A nanobody against a Triparma Smr domain-containing protein

A histidine in a glycine- and histidine-rich loop marked one end of the site on the target, an Smr domain-containing protein from Triparma. From there the site ran across partly hydrophobic strands. All structures and outcomes here came from computation, and none was checked by experiment.

Target sequence: MGILISCFRGGNEDTFDPVITTKQEQVKDQSFATAEITKLRSEANRLQSERHTLITQSQTAYKSNKKSLAHTLSLRSKSLLPKITSLNARAVSLILSSQNLSSGVIDLHGLYLPEVLPLLSSFISDSKNYKTILIITGAGHHSKAHDKPVIRPKVEEYLTSKNYKWKEVHKRGAIEVELKGTLHYKQT

Starting nanobody: QVQLVESGGGLAKPGGSLRLSCVATGTILIILDAGWYRQAPGKDRELVAEIDIYGFTKYADSVKGRFTISRDDAKNAVYLQMSDLKSEDTAVYYCNIEAVYRESDHIYVDDYWGQGTRVTVSS

Computed backbone of the complex, before any changes:
Amino acid sequence: MGILISCFRGGNEDTFDPVITTKQEQVKDQSFATAEITKLRSEANRLQSERHTLITQSQTAYKSNKKSLAHTLSLRSKSLLPKITSLNARAVSLILSSQNLSSGVIDLHGLYLPEVLPLLSSFISDSKNYKTILIITGAGHHSKAHDKPVIRPKVEEYLTSKNYKWKEVHKRGAIEVELKGTLHYKQT
Amino acid sequence: QVQLVESGGGLAKPGGSLRLSCVATGTILIILDAGWYRQAPGKDRELVAEIDIYGFTKYADSVKGRFTISRDDAKNAVYLQMSDLKSEDTAVYYCNIEAVYRESDHIYVDDYWGQGTRVTVSS
Repeated sequence: MGILISCFRGGNEDTFDPVITTKQEQVKDQSFATAEITKLRSEANRLQSERHTLITQSQTAYKSNKKSLAHTLSLRSKSLLPKITSLNARAVSLILSSQNLSSGVIDLHGLYLPEVLPLLSSFISDSKNYKTILIITGAGHHSKAHDKPVIRPKVEEYLTSKNYKWKEVHKRGAIEVELKGTLHYKQT
Repeated sequence: QVQLVESGGGLAKPGGSLRLSCVATGTILIILDAGWYRQAPGKDRELVAEIDIYGFTKYADSVKGRFTISRDDAKNAVYLQMSDLKSEDTAVYYCNIEAVYRESDHIYVDDYWGQGTRVTVSS
């Protein structure tokens, strides 16, 4: 009984457990990746807001017949675009870095709509040797009560417009797509 | 093709803790959703905790604040940390994993269930 009490107390993970240390480090690593993606997206959004402010100030200056100032502000607004693009591209790279896309599975979670279709087109092209692939879109069950899934309808529209056969799988939002053994457009 | 290996069950005293583990073996590309269910003698199987691929969790009301589900995708593992155990937690606990695997050039999405691990909470 006393030995069992010691074993029971020794089962307290907080006092001596090397596994706790390892898990904390793994959780911390995942938190840093998610935090970095959030930081990149937030900075890109801040610069986009600054860009829109500069555009508005340029228009005001033009209406006030301050055409040199309007031009300067317009150039400054345009100068922000390369950084905005770079920040979002880095965020996309991090989102995809943990995925094994060569396996024929892509997870689109965390991507903005303008990023989805070019990536999906590239993914399908790279996966042409598979009979079926999987696109994970999320079902929208985790969004706010009135939010609709945004990515899934766009992906379905794209697949249909390209005459791919597809079906919903997984109750939580994935799409299986047939690439080989279908009547997609090699025949036309 | 995929088998689930459950561990971590056993005897506990009221107020005690146990950690259940479920490890998927075989060639798995990705785990989608995972969860723990339980079945007490004479009762239906009920959901205890669920975690999706993005880490969102759902808990039965009877275990909220006492149990924590987690996943480690590098190990193809799902865990249930059970704290402040009560006699009504006595049951056989089953792991459920929805997994993606590839066989040749075809992809599959299927549900898998563990064999069950017994948890007994008694004074």

Residues were numbered sequentially along each chain, without an antibody numbering scheme.

Trial 1 made D33S+I53Y+R102S in the binder, which was then predicted to grip the target far more loosely than the starting design did. In CDR1, D33 had formed a salt bridge with target R172. In CDR3, R102 had hydrogen-bonded to the backbone of target S103 and T132, while I53 in CDR2 had only grazed the surface. The mutant could not be placed reliably, so the loss of those polar contacts was only a plausible cause.

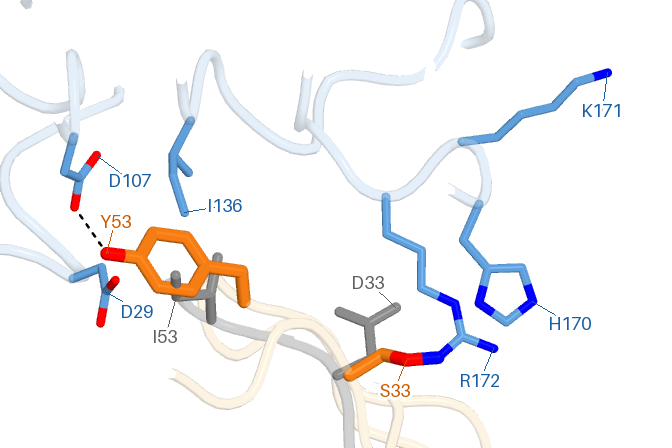
I53Y and D33S near target D107, I136, H170 and R172, with old side chains gray, new ones orange and target residues blue. Here and below, any dashes link polar atoms that lie close in one sampled model; the text follows the consensus of the predictions, so the two can differ.

In trial 2, I107V in CDR3 kept predicted binding steady. The smaller valine retained the backbone hydrogen bond to target T132 but gave up packing against T132, I133 and L134. As the pose shifted, binder R102 lost its hydrogen bonds and binder I30 met target V105, perhaps in compensation. The mutation was not kept.

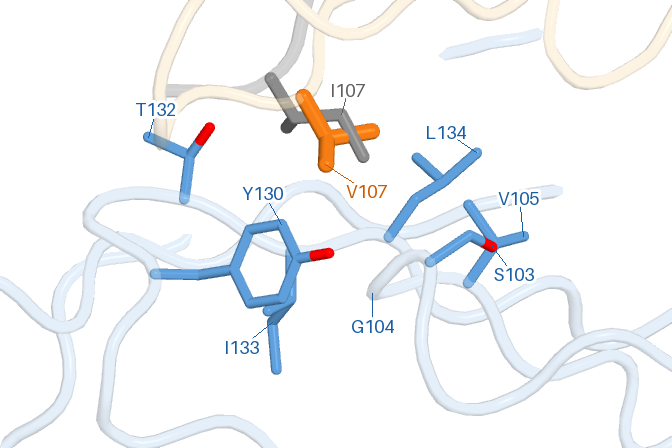
I107V beside target T132, I133 and L134.

Trial 3, Y54W+F56H+I107L, seemed unfavorable to modelled binding and was dropped. In CDR2, tryptophan preserved the tyrosine's hydrogen bond to target D107 but traded packing there for T137, and H56 largely lost the phenylalanine's contact with target H142. Leucine kept the isoleucine's contacts. That pointed toward the CDR2 changes, although the pose moved and no mutation was isolated.

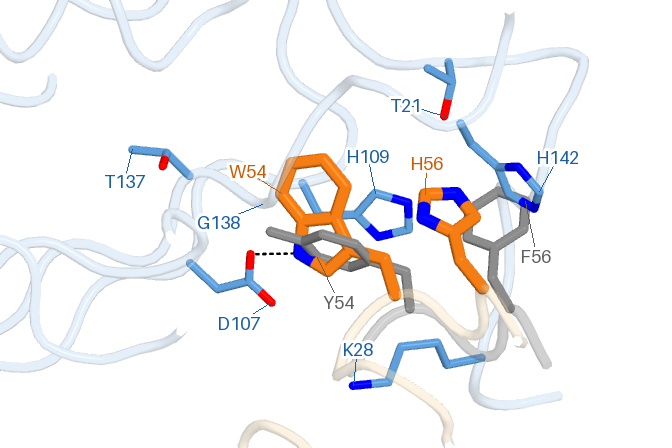
Y54W and F56H near target D107, H109, T137, G138 and H142.

Carrying D33S+E50R+F56L in trial 4, the predicted complex appeared far less stable than the starting one. Binder D33 and E50 had paired with target R172 and K171, and F56 had rested against target H142. No dependable pose emerged. Removing both acids and adding an arginine beside a basic patch probably spoiled the charge match.

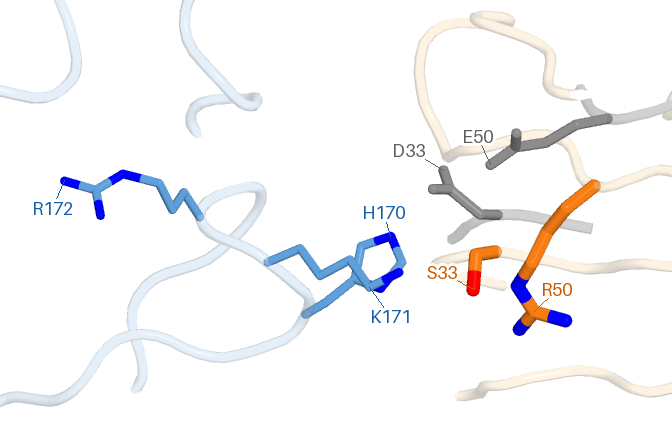
D33S and E50R near target H170, K171 and R172.

Once L32I was made in trial 5, the binder was expected to hold the target far more loosely. This CDR1 leucine had lain against target I136 and H170. Isoleucine is similarly hydrophobic but branches closer to the backbone, so shape may have mattered, though there was no trustworthy pose to confirm it.

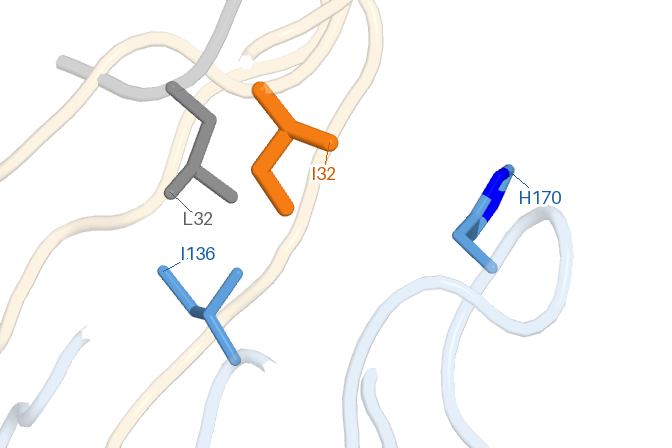
L32I beside target I136 and H170.

In trial 6, E98K in CDR3 lowered predicted binding. Lysine still touched target H170 but lacked the glutamate's hydrogen bond to it. Binder D33 took up a bond to that histidine, and binder I30 and I53 reached target I136, yet these gains fell short. A positive charge may have been unwelcome near target K171. The starting design remained the best so far.

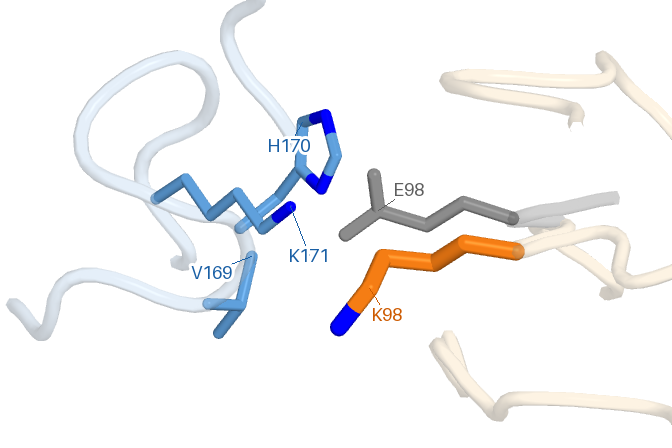
E98K near target V169, H170 and K171.

Trial 7, F56G in CDR2, seemed favorable to computed binding. The phenylalanine had leaned on target H142, whereas glycine scarcely reached it. The pose adjusted, and new hydrogen bonds joined binder D33 to target H141 and binder D52 to the backbone of target H142. Removing the ring apparently let the histidine loop meet these acidic side chains. This became the best design so far.

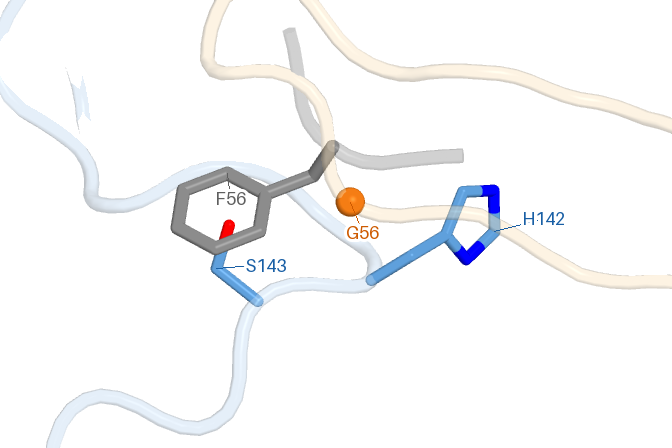
F56G beside target H142 and S143.

With D105G added in trial 8, the modelled complex appeared far less stable than with F56G alone, and the mutation was set aside. This CDR3 position kept its main-chain hydrogen bonds with target K131 and T132 but lost its packing against Y130 and K131. Binder L29 also left target S103, binder I107 left target V105, and binder V109 moved from target L134 to V169. Glycine's flexibility may have unsettled the loop in this sequence context.

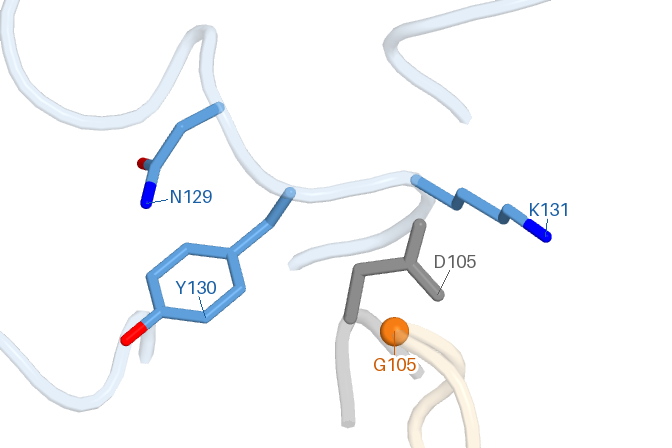
D105G near target N129, Y130 and K131.

Once D105G+H106Y+I107V was made in trial 9, the binder was predicted to grip more tightly than the best design so far. G105 again kept the main-chain bonds. Where H106 had touched only target K131, tyrosine also reached T132, G181 and H184 and hydrogen-bonded to the backbone of T182. Binder V107 lay along target T132, I133 and L134, exchanging contact with V105 for E176. The neighboring changes evidently offset the cost of glycine, though this trial could not divide the credit. All three were carried forward with F56G.

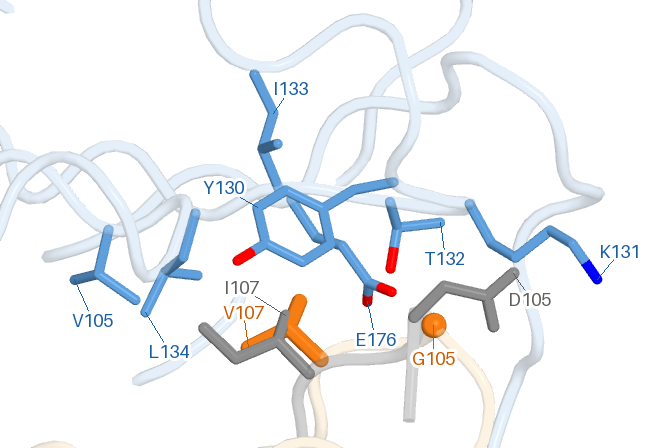
I107V and D105G along target Y130, K131, T132, I133, L134 and E176.

In trial 10, A34M+I53L+Y106H left predicted binding about level and was not adopted. Binder position 34 made no lasting contact with either side chain, and position 53 stayed marginal. Restoring histidine shrank the contacts of position 106 to target K131, and binder L29 slipped off target S103. The contacts did not explain why these losses cost so little.

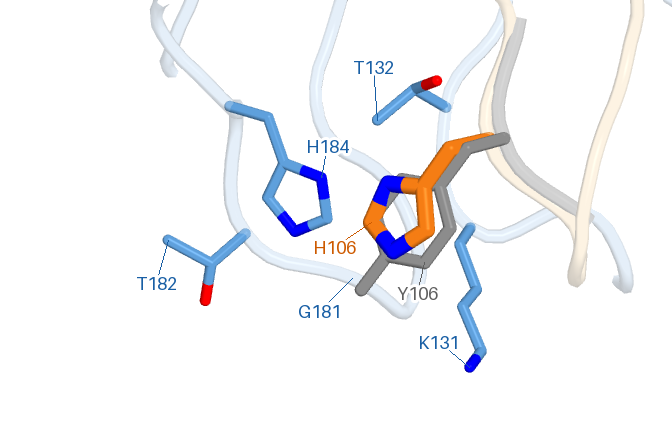
Y106H near target K131, T132, G181, T182 and H184.

Trial 11, I53L+Y106H+D110E, seemed inconsequential for modelled binding and was also left behind. Histidine again gave up the tyrosine's longer reach, and E110 in CDR3 lost the aspartate's salt bridge with target K186. In possible compensation, L53 settled against target I136 and A139, and binder D52 hydrogen-bonded to target S143. Together with trial 10, this suggested that tyrosine alone did not account for the gain in trial 9.

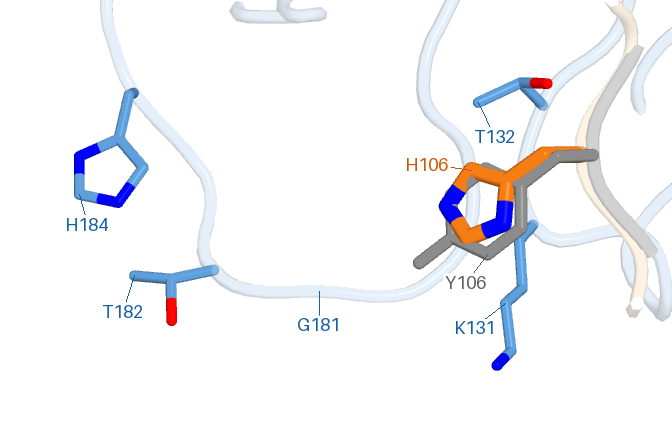
Y106H with target K131, T132, T182 and H184.

Carrying I30K in trial 12, the computed complex appeared as stable as the best design so far, which stayed unchanged. This CDR1 isoleucine had only brushed target I136, while lysine packed against it, presumably through its long aliphatic stem. Binder L29 and Y54 added contacts with target V105 and A139, respectively, without evident benefit.

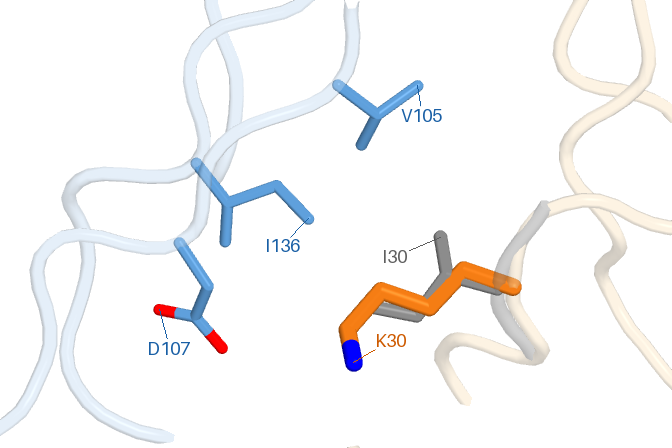
I30K near target V105, D107 and I136, with the old binder laid onto the new pose.

With I53L alone in trial 13, the binder was expected to hold on about as tightly as before. Leucine made firmer contact with target I136, but neighboring binder Y54 drew away from target G138. The two effects may have cancelled, and isoleucine stayed.

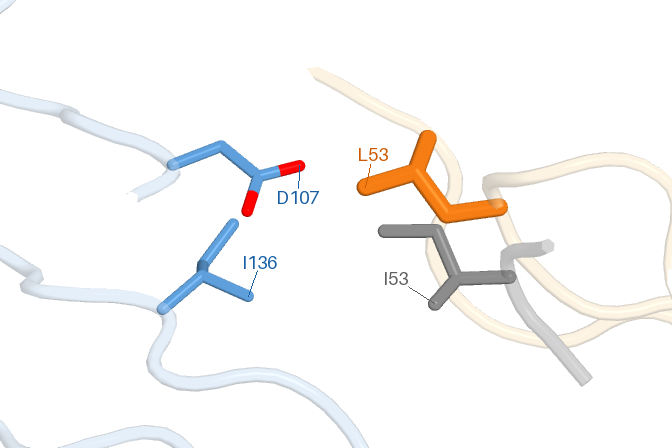
I53L beside target D107 and I136.

In trial 14, D110E alone kept predicted binding steady and was not retained. The longer glutamate lost the salt bridge to target K186 and found no stable partner. That bridge probably contributed little, as is common for ion pairs exposed to water.

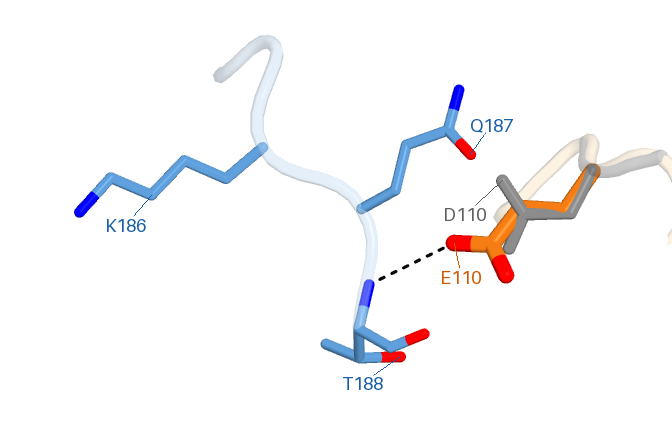
D110E near target K186, Q187 and T188.

Trial 15, L32K+E50L+Y54P, seemed strongly unfavorable to modelled binding. Binder L32 had contacted target H170, while E50 and Y54 had hydrogen-bonded to target H142 and D107. The mutant sat in a different pose, with K32 by target V105 and L134, L50 by L183, and P54 by T132, E176 and E178. Charging a hydrophobic contact while removing hydrogen-bonding groups probably undid the original fit, though the separate effects were unknown.

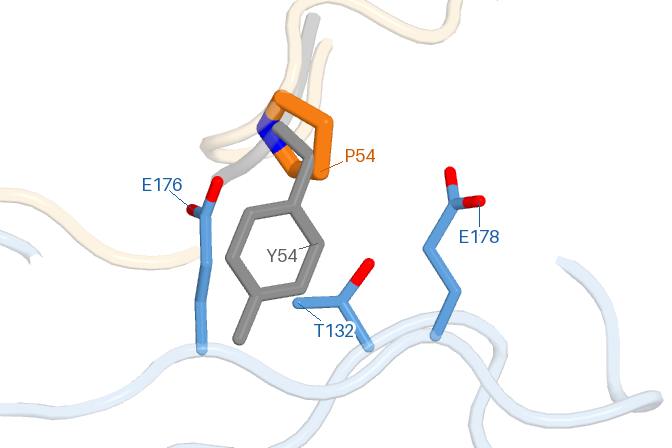
Y54P near target T132, E176 and E178, with the old binder laid onto the new pose.

The best design overall came from trial 9 and carried F56G+D105G+H106Y+I107V. It was predicted to bind far better than the start, with moderate confidence in the modelled interface.

Final nanobody: QVQLVESGGGLAKPGGSLRLSCVATGTILIILDAGWYRQAPGKDRELVAEIDIYGGTKYADSVKGRFTISRDDAKNAVYLQMSDLKSEDTAVYYCNIEAVYRESGYVYVDDYWGQGTRVTVSS

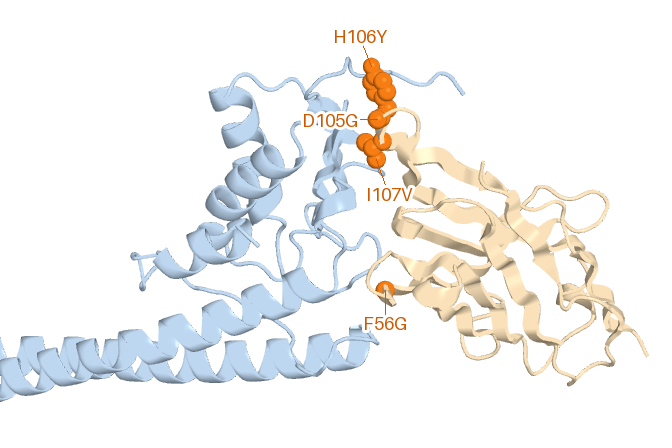
The whole final complex, with the target pale blue, the binder pale orange and side chains that differ from the start as orange spheres.

For this target, the predictions favored acidic side chains at binder positions 33, 50, 52 and 98, facing target H141, H142, H170 and K171, with glycine at 56 leaving room beside the histidine loop. They preferred leucine to isoleucine at binder 32 and supported keeping Y54 against target D107 and H109, although 33, 50 and 54 were only changed in combinations. In CDR3 they favored backbone pairing with target K131 and T132, using G105, Y106 and V107 as a set, while binder V100 and V109 covered target L134 and R102 bonded to the target backbone. Binder positions 30, 53 and 110 tolerated the single substitutions tried, and 106 also accepted histidine. The predictions argued against stripping or reversing the negative charges facing the target's basic patch, and against introducing glycine at 105 without the neighboring changes.